User: The surface this binder is to cover is a patch of beta strands, with neighbouring loops and a short helix, on a putative quinol monooxygenase from Streptococcus.

The target is: MVSEHFGQFAAFTKDSFSERLVHTLVPEVTVEKAEQKAFPDASGLHLRLARVRVAQENAAAFKAIVAEEMATSVEVEAGVLALLAGRDSEDLSQWYFFEVYADESAYEKHCQSPHFKKYIEQSADLVLEKTLQVLTGETWFLQRSSFNSPPTLFSSQR

The starting design, a 90-residue helical minibinder, is: SSFSEKLILALLELMAKKAKDKKEAEELKKLLEEMFEEVEKAGPEELEEVGEKHTEKVAKFAEENDNDDIVIFFHLAFVLAIARKMARRQ

Predicted starting complex, target first:
């Protein structure tokens, strides 16, 4: 279980280079693999960022749903290496999920899993909006606008 | 080395690839390694200040490269550094 000092994450945006724009993430759920396997090739890692909006009054219900799904995913899926969820301290309705997969195939398998489908079903009425971003794809190095490809079925699922 | 340590090293390699040349890659890697060391030494009450300090440095590299993803990778690296620290306490 995550200790109380995990409650102080820093989250930052680059809307402007101003000290007043520094945000802190309030950590909600953090799960990672125990040291049990050889680490996969770093160049193949598939990293994703999900931005999910959930009304603040529903945060506890949403947290319970994602905590179960995230813990199950890391436990039973060899290719789900770490899942981290937090909220913007300046906007407690805005959730961020940092997701680390061994490769893109591991992400695709994750999206087909029973526990992921259960999360989708359980959270359907709580999620107000969702934006997905691949952090290791070729487009993420070009510019923000270049990463702006229309969502595909795979990129819209989390 | 531990799983978390290997993941952090992989993240460092990925971020170095985002730099426009080898000199910037080395500078960014050094900045992240310094952040990892400071997180390791910090008490819980110091972690926000460590994050803010290093974020200002990484934000300059992100501005120079016009790439907000560098800042996002910094946040992931920072969270992983904290997770690694906490796992060794348990």
């Amino acid at each position: 279980m995550v200790s109380e000092h995990f409650g102080q994450f820093a989250a930052f945006t680059k809307d402007s280079f101003s000290e007043r724009l520094v945000h802190t993430l309030v950590p909600e759920v953090t799960v990672e693999k125990a040291e049990q396997k050889a680490f996969p090739d770093a160049s193949g890692l598939h990293l994703r960022l999900a931005r999910v909006r959930v009304a603040q009054e529903n945060a506890a219900a949403f947290k319970a749903i994602v905590a179960e799904e995230m813990a199950t995913s890391v436990e039973v899926e060899a290719g789900v290496l770490a899942l981290l969820a937090g909220r913007d301290s300046e906007d407690l309705s805005q959730w961020y999920f940092f997701e680390v997969y061994a490769d893109e195939s591991a992400y695709e398998k994750h999206c087909q899993s029973p526990h992921f489908k259960k999360y989708i079903e359980q959270s359907a009425d709580l999620v107000l909006e969702k934006t997905l971003q691949v952090l290791t794809g070729e487009t993420w190095f070009l510019q923000r606008s270049s990463f702006n490809s229309p969502p595909t079925l795979f990129s819209s699922q989390r | 080395s531990s799983f978390s340590e290997k993941l952090i090293l992989a993240l460092l390699e990925l971020m170095a690839k985002k730099a426009k040349d080898k000199k910037e890659a080395e500078e960014l890697k050094k900045l992240l390694e310094e952040m990892f060391e400071e997180v390791e030494k910090a008490g819980p009450e110091e972690l926000e200040e460590v994050g803010e300090k290093h974020t200002e440095k990484v934000a300059k590299f992100a501005e120079e490269n016009d790439n907000d993803d560098i800042v996002i990778f910094f946040h992931l690296a920072f969270v992983l550094a904290i997770a690694r620290k906490m796992a060794r306490r348990q």

Model: All structures and outcomes here are computed predictions, with no assay behind them. Each mutant is compared with the incumbent, the best design so far. That is initially the starting design, which has no reliable docked position.

User: The first mutant has arginine in place of the binder's Phe3 (helix 1) and histidine in place of Glu56 (helix 3), neither with known contacts. Harmful or helpful?

Model: Harmful, as predicted. The binder still has no dependable pose, so contacts cannot explain why.

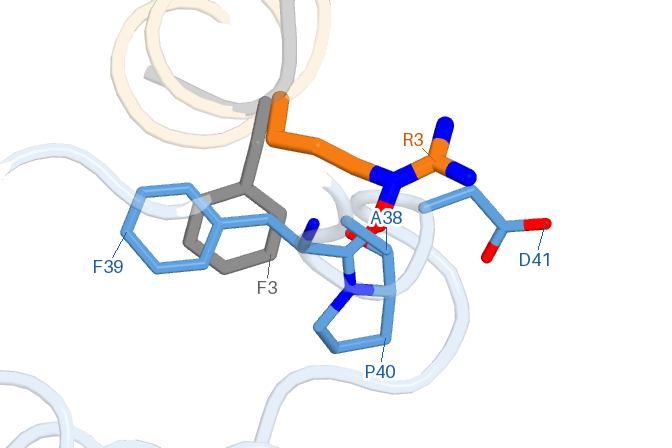
Arginine replacing Phe3 near target Phe39 and Asp41, old binder overlaid on the new pose; old side chains are gray, new ones orange and target residues blue. Only one of the repeated predictions is pictured each time, with dashes for its possible hydrogen bonds; the discussion ignores those that don't recur across predictions.

User: Take glutamate in place of Asp68 and leucine in place of Val79, both in helix 4 and without established contacts. Does that at least match the incumbent?

Model: It is predicted to far surpass it, and becomes the incumbent. Glu68 forms a salt bridge with the target's Arg20, while Leu79 settles against its Leu25, Pro27, Leu84, Ala85 and Phe98. Each side chain is one carbon longer, so extra reach may help either or both.

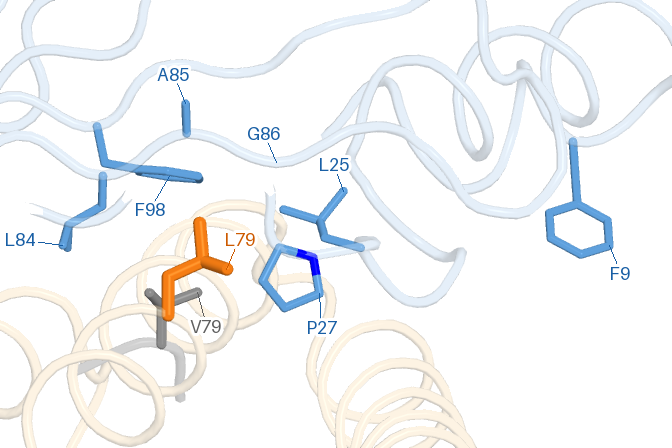
Leucine replacing Val79, with target Leu25, Pro27, Leu84 and Phe98.

User: What about proline in place of Ser4, which hydrogen-bonds to target Glu32, and serine in place of Arg89, which has no lasting contact? Better, worse or the same?

Model: Worse, in the prediction. Proline rests against Glu32 but cannot donate a hydrogen bond, a plausible cost. Ser89 makes no lasting contact either, and helix 3 loses hydrogen bonds to target Thr24.

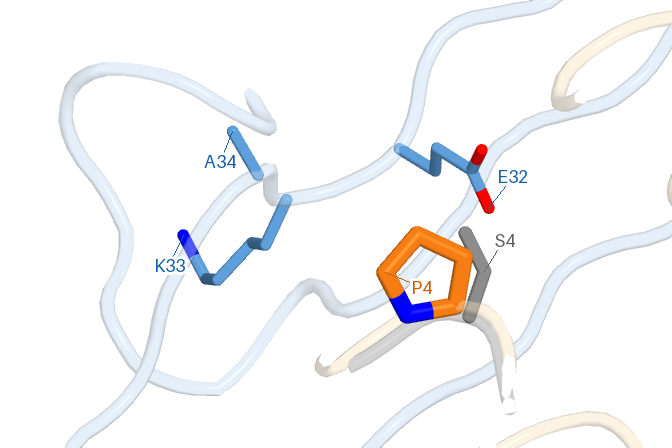
Proline replacing Ser4, beside target Glu32.

User: Lys17 and Lys18 in helix 1 graze the target's Ser43 and Leu135, respectively. Is binding preserved with arginine in place of Lys17 and leucine in place of Lys18?

Model: No, predicted binding drops sharply and the pose becomes uncertain. Such faint contacts do not explain it.

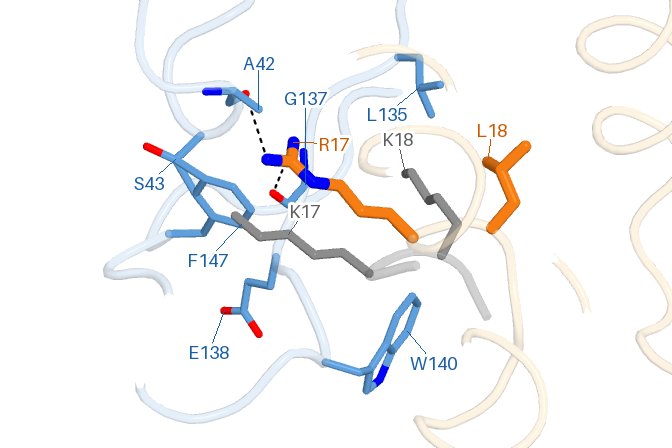
Arginine and leucine replacing Lys17 and Lys18, near target Ser43 and Leu135.

User: Ala59 in helix 3 touches target Val22, and the binder's Arg84 brushes target Glu32. What happens with leucine in place of Ala59 and asparagine in place of Arg84?

Model: Predicted binding improves, and both are kept. Each retains its contact, and binder Ile72 gains target Trp140, although helix 3 loses backbone hydrogen bonds to Thr24. Leucine may cover the nonpolar Val22 more fully, but asparagine could contribute too.

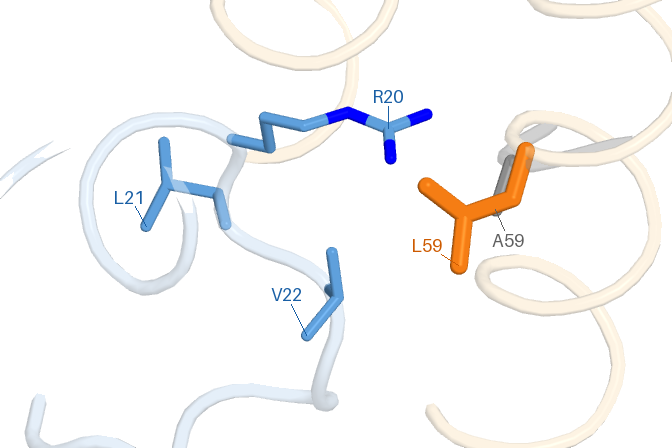
Leucine replacing Ala59, beside target Arg20 and Val22.

User: Lys22 in helix 2 has no stable contact, while Ile72 in helix 4 lies against target Leu21, Leu135 and Trp140. What is the net effect of arginine in place of Lys22 and proline in place of Ile72?

Model: A predicted gain, giving a new incumbent. Arg22 stays off the interface, Pro72 meets target Leu49 and Leu135, and helix 1 picks up contacts with Glu32 and Ala42. Proline is often tolerated near the start of a helix, and its compact ring may let the binder seat differently.

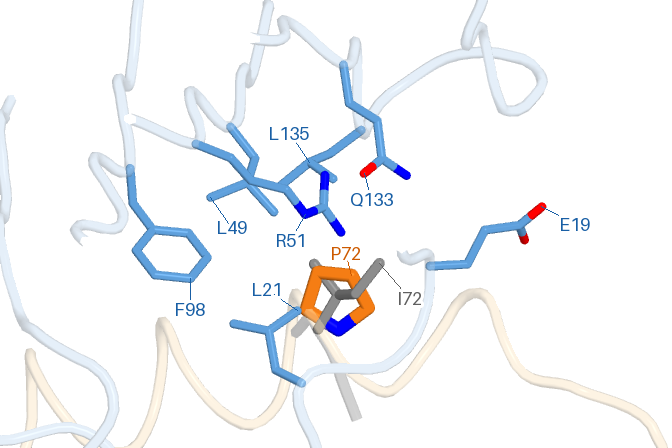
Proline replacing Ile72, among target Leu21, Leu49 and Leu135.

User: Thr55 in helix 3 rests on target Val22 and His23, and Leu76 in helix 4 on Leu84 and Phe98. Are lysine in place of Thr55 and glycine in place of Leu76 harmful or helpful?

Model: Very harmful, by prediction, with no trustworthy pose. Glycine removes a hydrophobic side chain and tends to loosen helices, while lysine may crowd the target's loop.

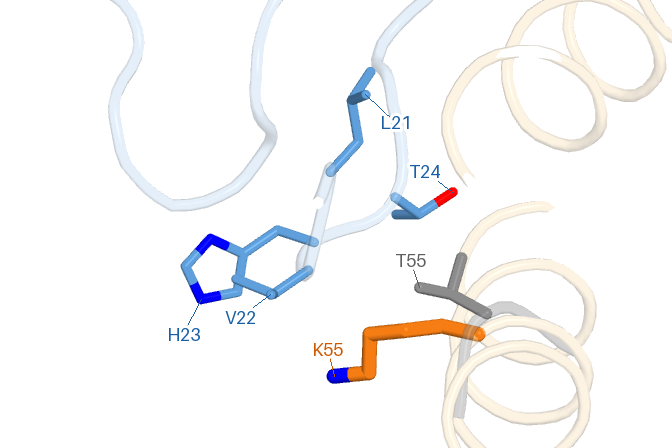
Lysine replacing Thr55, overlaid on the earlier pose beside target Val22 and His23.

User: Now leucine in place of Gly51, which skims target Thr24, and methionine in place of that same Leu76. Does this reach the incumbent's level?

Model: No, it is predicted to fall far short. The binder shifts, Leu51 finds no steady partner, and Met76 touches target Leu47, Phe98 and Val100 but leaves Leu84. New bulk at 51 or a changed shape at 76 could be displacing it.

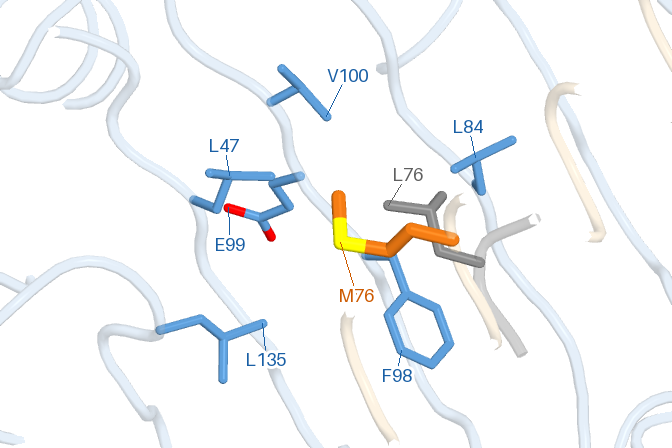
Methionine replacing Leu76, with target Leu47, Leu84, Phe98 and Val100.

User: Leu11 lightly touches target Leu47, and Phe78 lightly touches Thr24 and Leu25. How do phenylalanine in place of Leu11 and leucine in place of Phe78 compare?

Model: Much worse, as modelled, with no reliable pose. Since the old contacts are so slight, the damage may be to the binder's own packing.

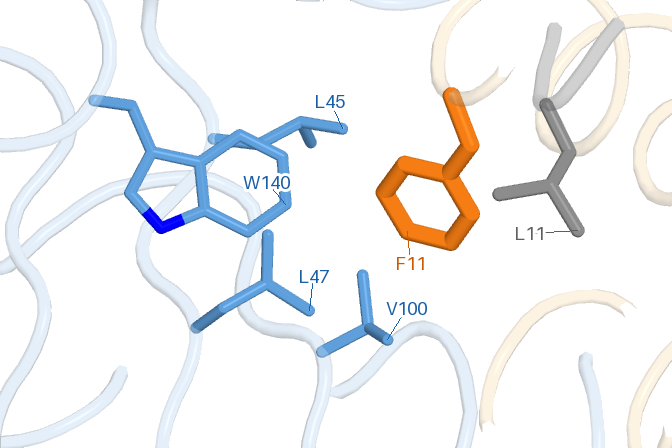
Phenylalanine replacing Leu11, near target Leu45 and Leu47.

User: Lys6 hydrogen-bonds to the backbone of target Gln36 and Lys37 and lies on Phe39. Leu80 touches target Leu84. Is binding preserved with arginine in place of Lys6 and isoleucine in place of Leu80?

Model: Yes, predicted binding is essentially preserved, and the incumbent stays. Arg6 keeps Phe39 without the hydrogen bonds, Ile80 only grazes Leu84, and Pro72 gains target Leu21. Those hydrogen bonds therefore look dispensable.

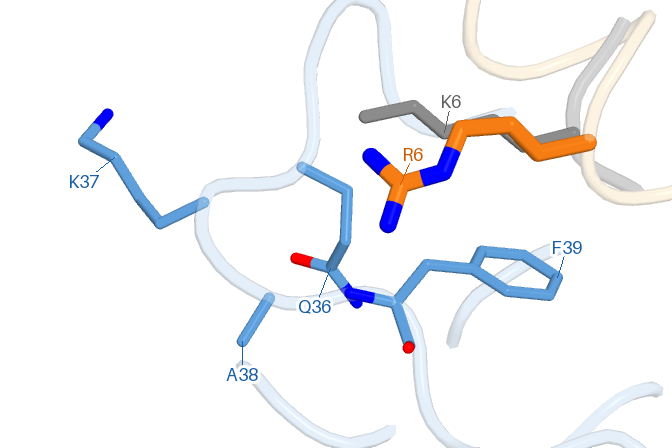
Arginine replacing Lys6, beside target Gln36, Lys37 and Phe39.

User: At two of those positions again, what happens with glutamate in place of Lys6 and alanine in place of Leu11?

Model: Predicted binding deteriorates badly. The pose moves, neither new residue holds a contact, and binder Leu7 and Ala10 leave target Phe39. Reversing the charge may disturb this loop contact, or alanine may undermine helix 1.

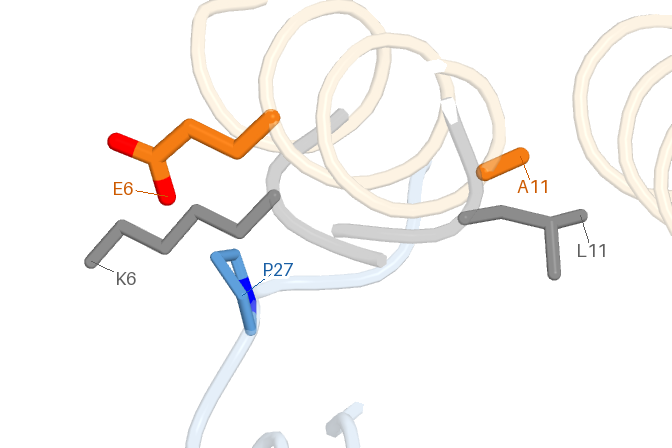
Glutamate and alanine replacing Lys6 and Leu11, old binder overlaid on the new pose, with target Pro27.

User: Phe3 nestles among target Glu32, Lys33, Gln36, Phe39 and Leu81, and Leu79 among Leu25, Pro27, Leu84 and Phe98. What is the net effect of tyrosine in place of Phe3 and alanine in place of Leu79?

Model: A large predicted loss, leaving the docking uncertain. Alanine probably underfills the hydrophobic patch, though tyrosine's hydroxyl may also fit poorly.

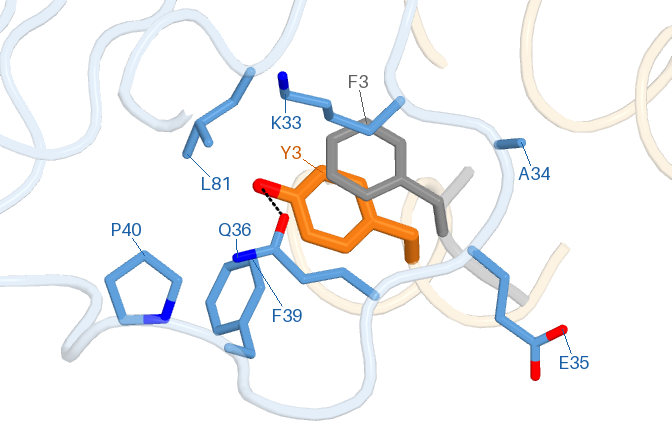
Tyrosine replacing Phe3, with target Lys33, Gln36, Phe39 and Leu81.

User: Phe73 in helix 4 touches target Leu135. Are tryptophan in place of Phe73 and methionine in place of Leu79 harmful or helpful?

Model: Neither; the prediction is roughly neutral, so neither is kept. Trp73 adds target Leu47, Thr136, Trp140 and a hydrogen bond to Glu138. Met79 covers leucine's patch plus Ala85. But the binder shifts and loses some packing on Ala42 and Arg20, perhaps cancelling the gains.

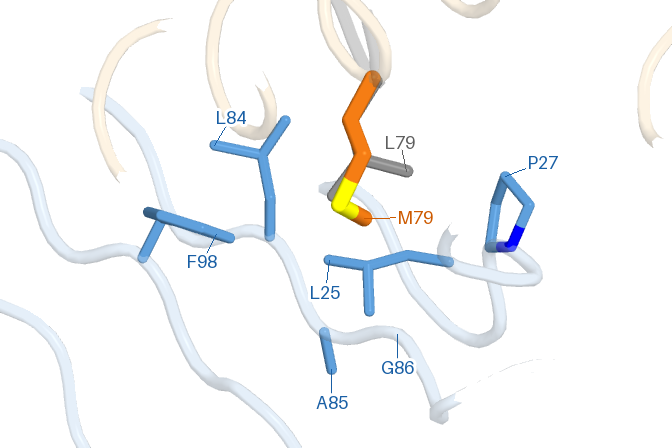
Methionine replacing Leu79, old binder overlaid on the new pose, with target Leu25, Pro27, Leu84 and Phe98.

User: Leu7 sits on target Phe39, and Pro72 on Leu49 and Leu135. Do isoleucine in place of Leu7 and alanine in place of Pro72 clear the incumbent's bar?

Model: No, they are predicted to miss it widely, with no convincing pose. Alanine offers less nonpolar surface than proline, and isoleucine's branching near the backbone may suit Phe39 poorly.

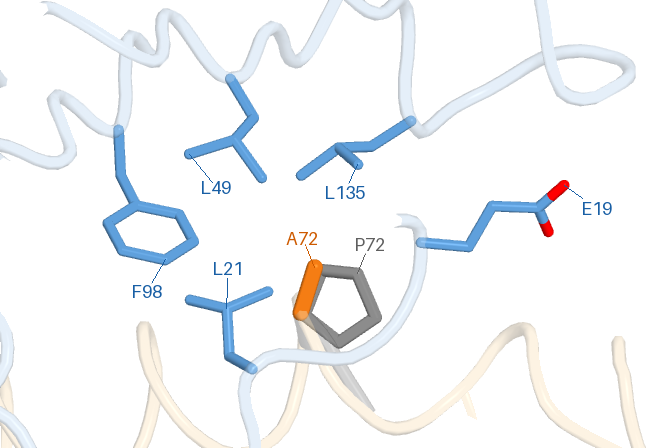
Alanine replacing Pro72, overlaid on the earlier pose with target Leu49 and Leu135.

User: Take phenylalanine in place of Leu11, which grazes target Leu47, with methionine in place of Val71, which grazes Leu21. Better, worse or the same?

Model: Far worse, the prediction says. Phe11 packs against Leu47 and Met71 still only brushes Leu21, but binder Leu14 loses target Ala42 and Leu47. Both Phe11 mutants fare badly, suggesting the ring is too bulky, though it is never tested alone.

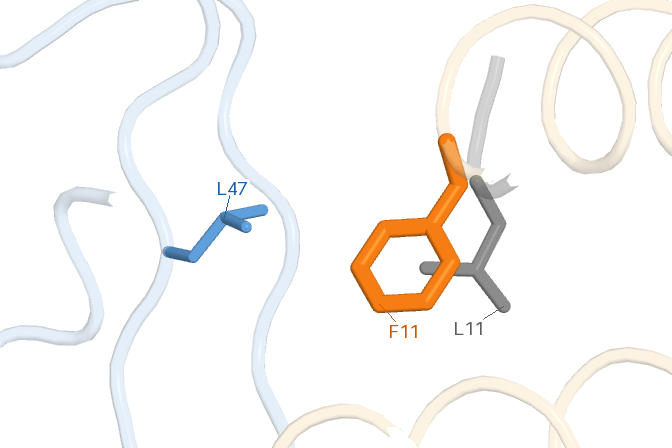
Phenylalanine replacing Leu11, beside target Leu47.

User: Lys17 skims target Ser43, and Leu59 lies against Arg20 and Val22. Is binding preserved with leucine in place of Lys17 and alanine in place of Leu59?

Model: No, predicted binding is greatly reduced. Leu17 has no lasting contact, and Ala59 scarcely reaches Val22. With the earlier gain, this suggests that position 59 needs leucine's bulk, although losing Lys17 may also matter.

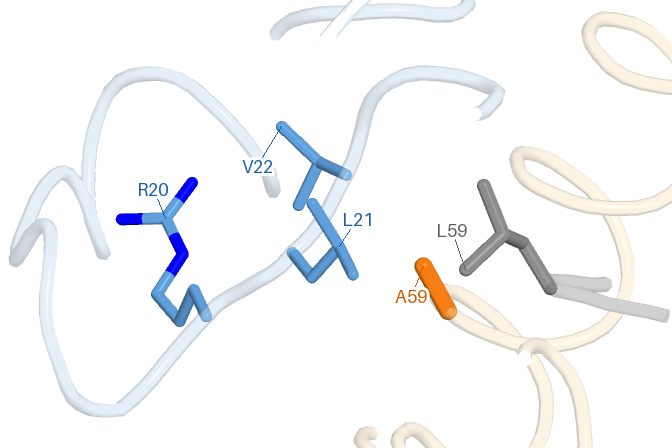
Alanine replacing Leu59, beside target Arg20 and Val22.

User: Glu13 touches target Ala42 and sits near the like-charged Asp41. What happens with glutamine in place of Glu13 and lysine in place of Leu79, on its hydrophobic patch?

Model: Predicted binding deteriorates steeply, and no pose is dependable. Glutamine should ease the repulsion, so the likelier cause is lysine's charge amid nonpolar side chains.

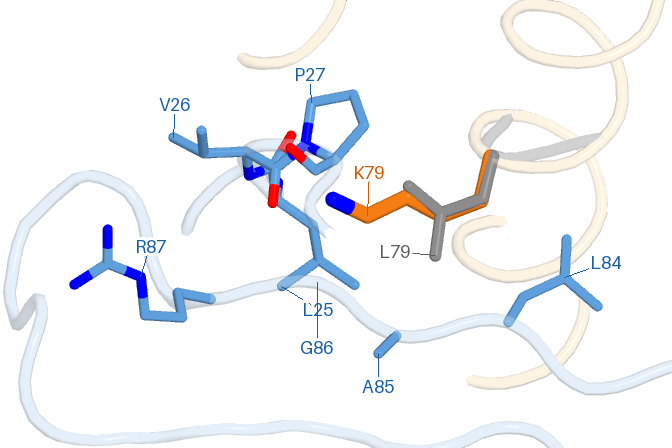
Lysine replacing Leu79, overlaid on the earlier pose with target Leu25, Pro27 and Leu84.

User: His75 in helix 4 hydrogen-bonds to the backbone of target Leu21 and packs against Leu21, Leu25 and Phe98. What is the net effect of methionine in place of both His75 and Leu79?

Model: A large predicted loss. Both methionines keep the packing partners, but the hydrogen bond disappears, as does some packing on target Arg20, His23 and Thr24. Met79 is tolerated alongside Trp73, so suspicion falls on losing histidine's polar anchor.

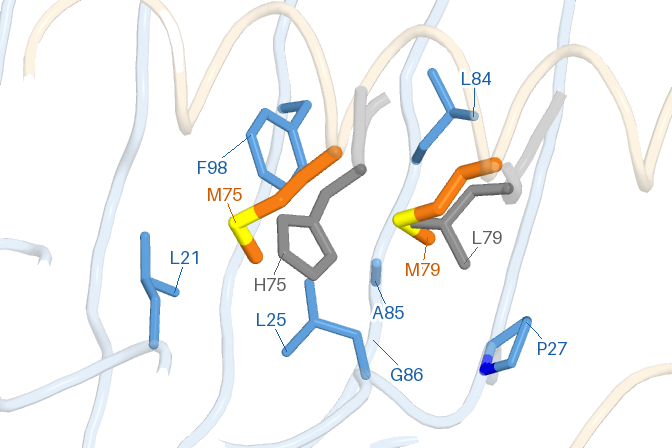
Methionines replacing His75 and Leu79, with target Leu21, Leu25 and Phe98.

User: Which design is best overall, and what does this target want?

Model: The best carries Arg22, Leu59, Glu68, Pro72, Leu79 and Asn84. It has a confident modelled interface and is predicted to bind far better than the start.

Its sequence is: SSFSEKLILALLELMAKKAKDRKEAEELKKLLEEMFEEVEKAGPEELEEVGEKHTEKVLKFAEENDNEDIVPFFHLAFLLAIANKMARRQ

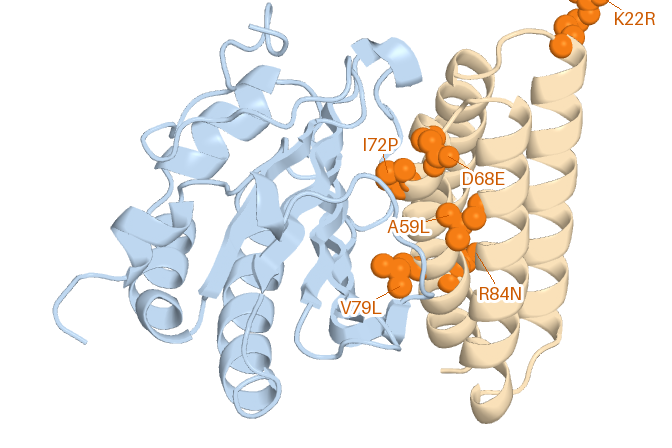
The final complex, with the target pale blue, the binder pale orange and side chains changed from the start as orange spheres.

The predictions favor a nonpolar face on helix 4, with Leu76 and Leu79 covering the target's strands around Leu84 and Phe98, Pro72 against its Leu49 and Leu135, and His75 hydrogen-bonding to its Leu21 backbone. Beside that, they favor Leu59 over target Val22 and the acidic Glu63 and Glu68 paired with target Arg20. In helix 1, Phe3, Leu7 and a long basic residue at 6 gather around target Phe39, while Ser4 hydrogen-bonds to Glu32.

They disfavor small or charged residues at binder position 79, alanine at 59 or 72, and replacing Leu11, His75 or Leu76, and extra contacts alone promise no gain. Because the replacements all come in pairs, each single-position preference remains an inference.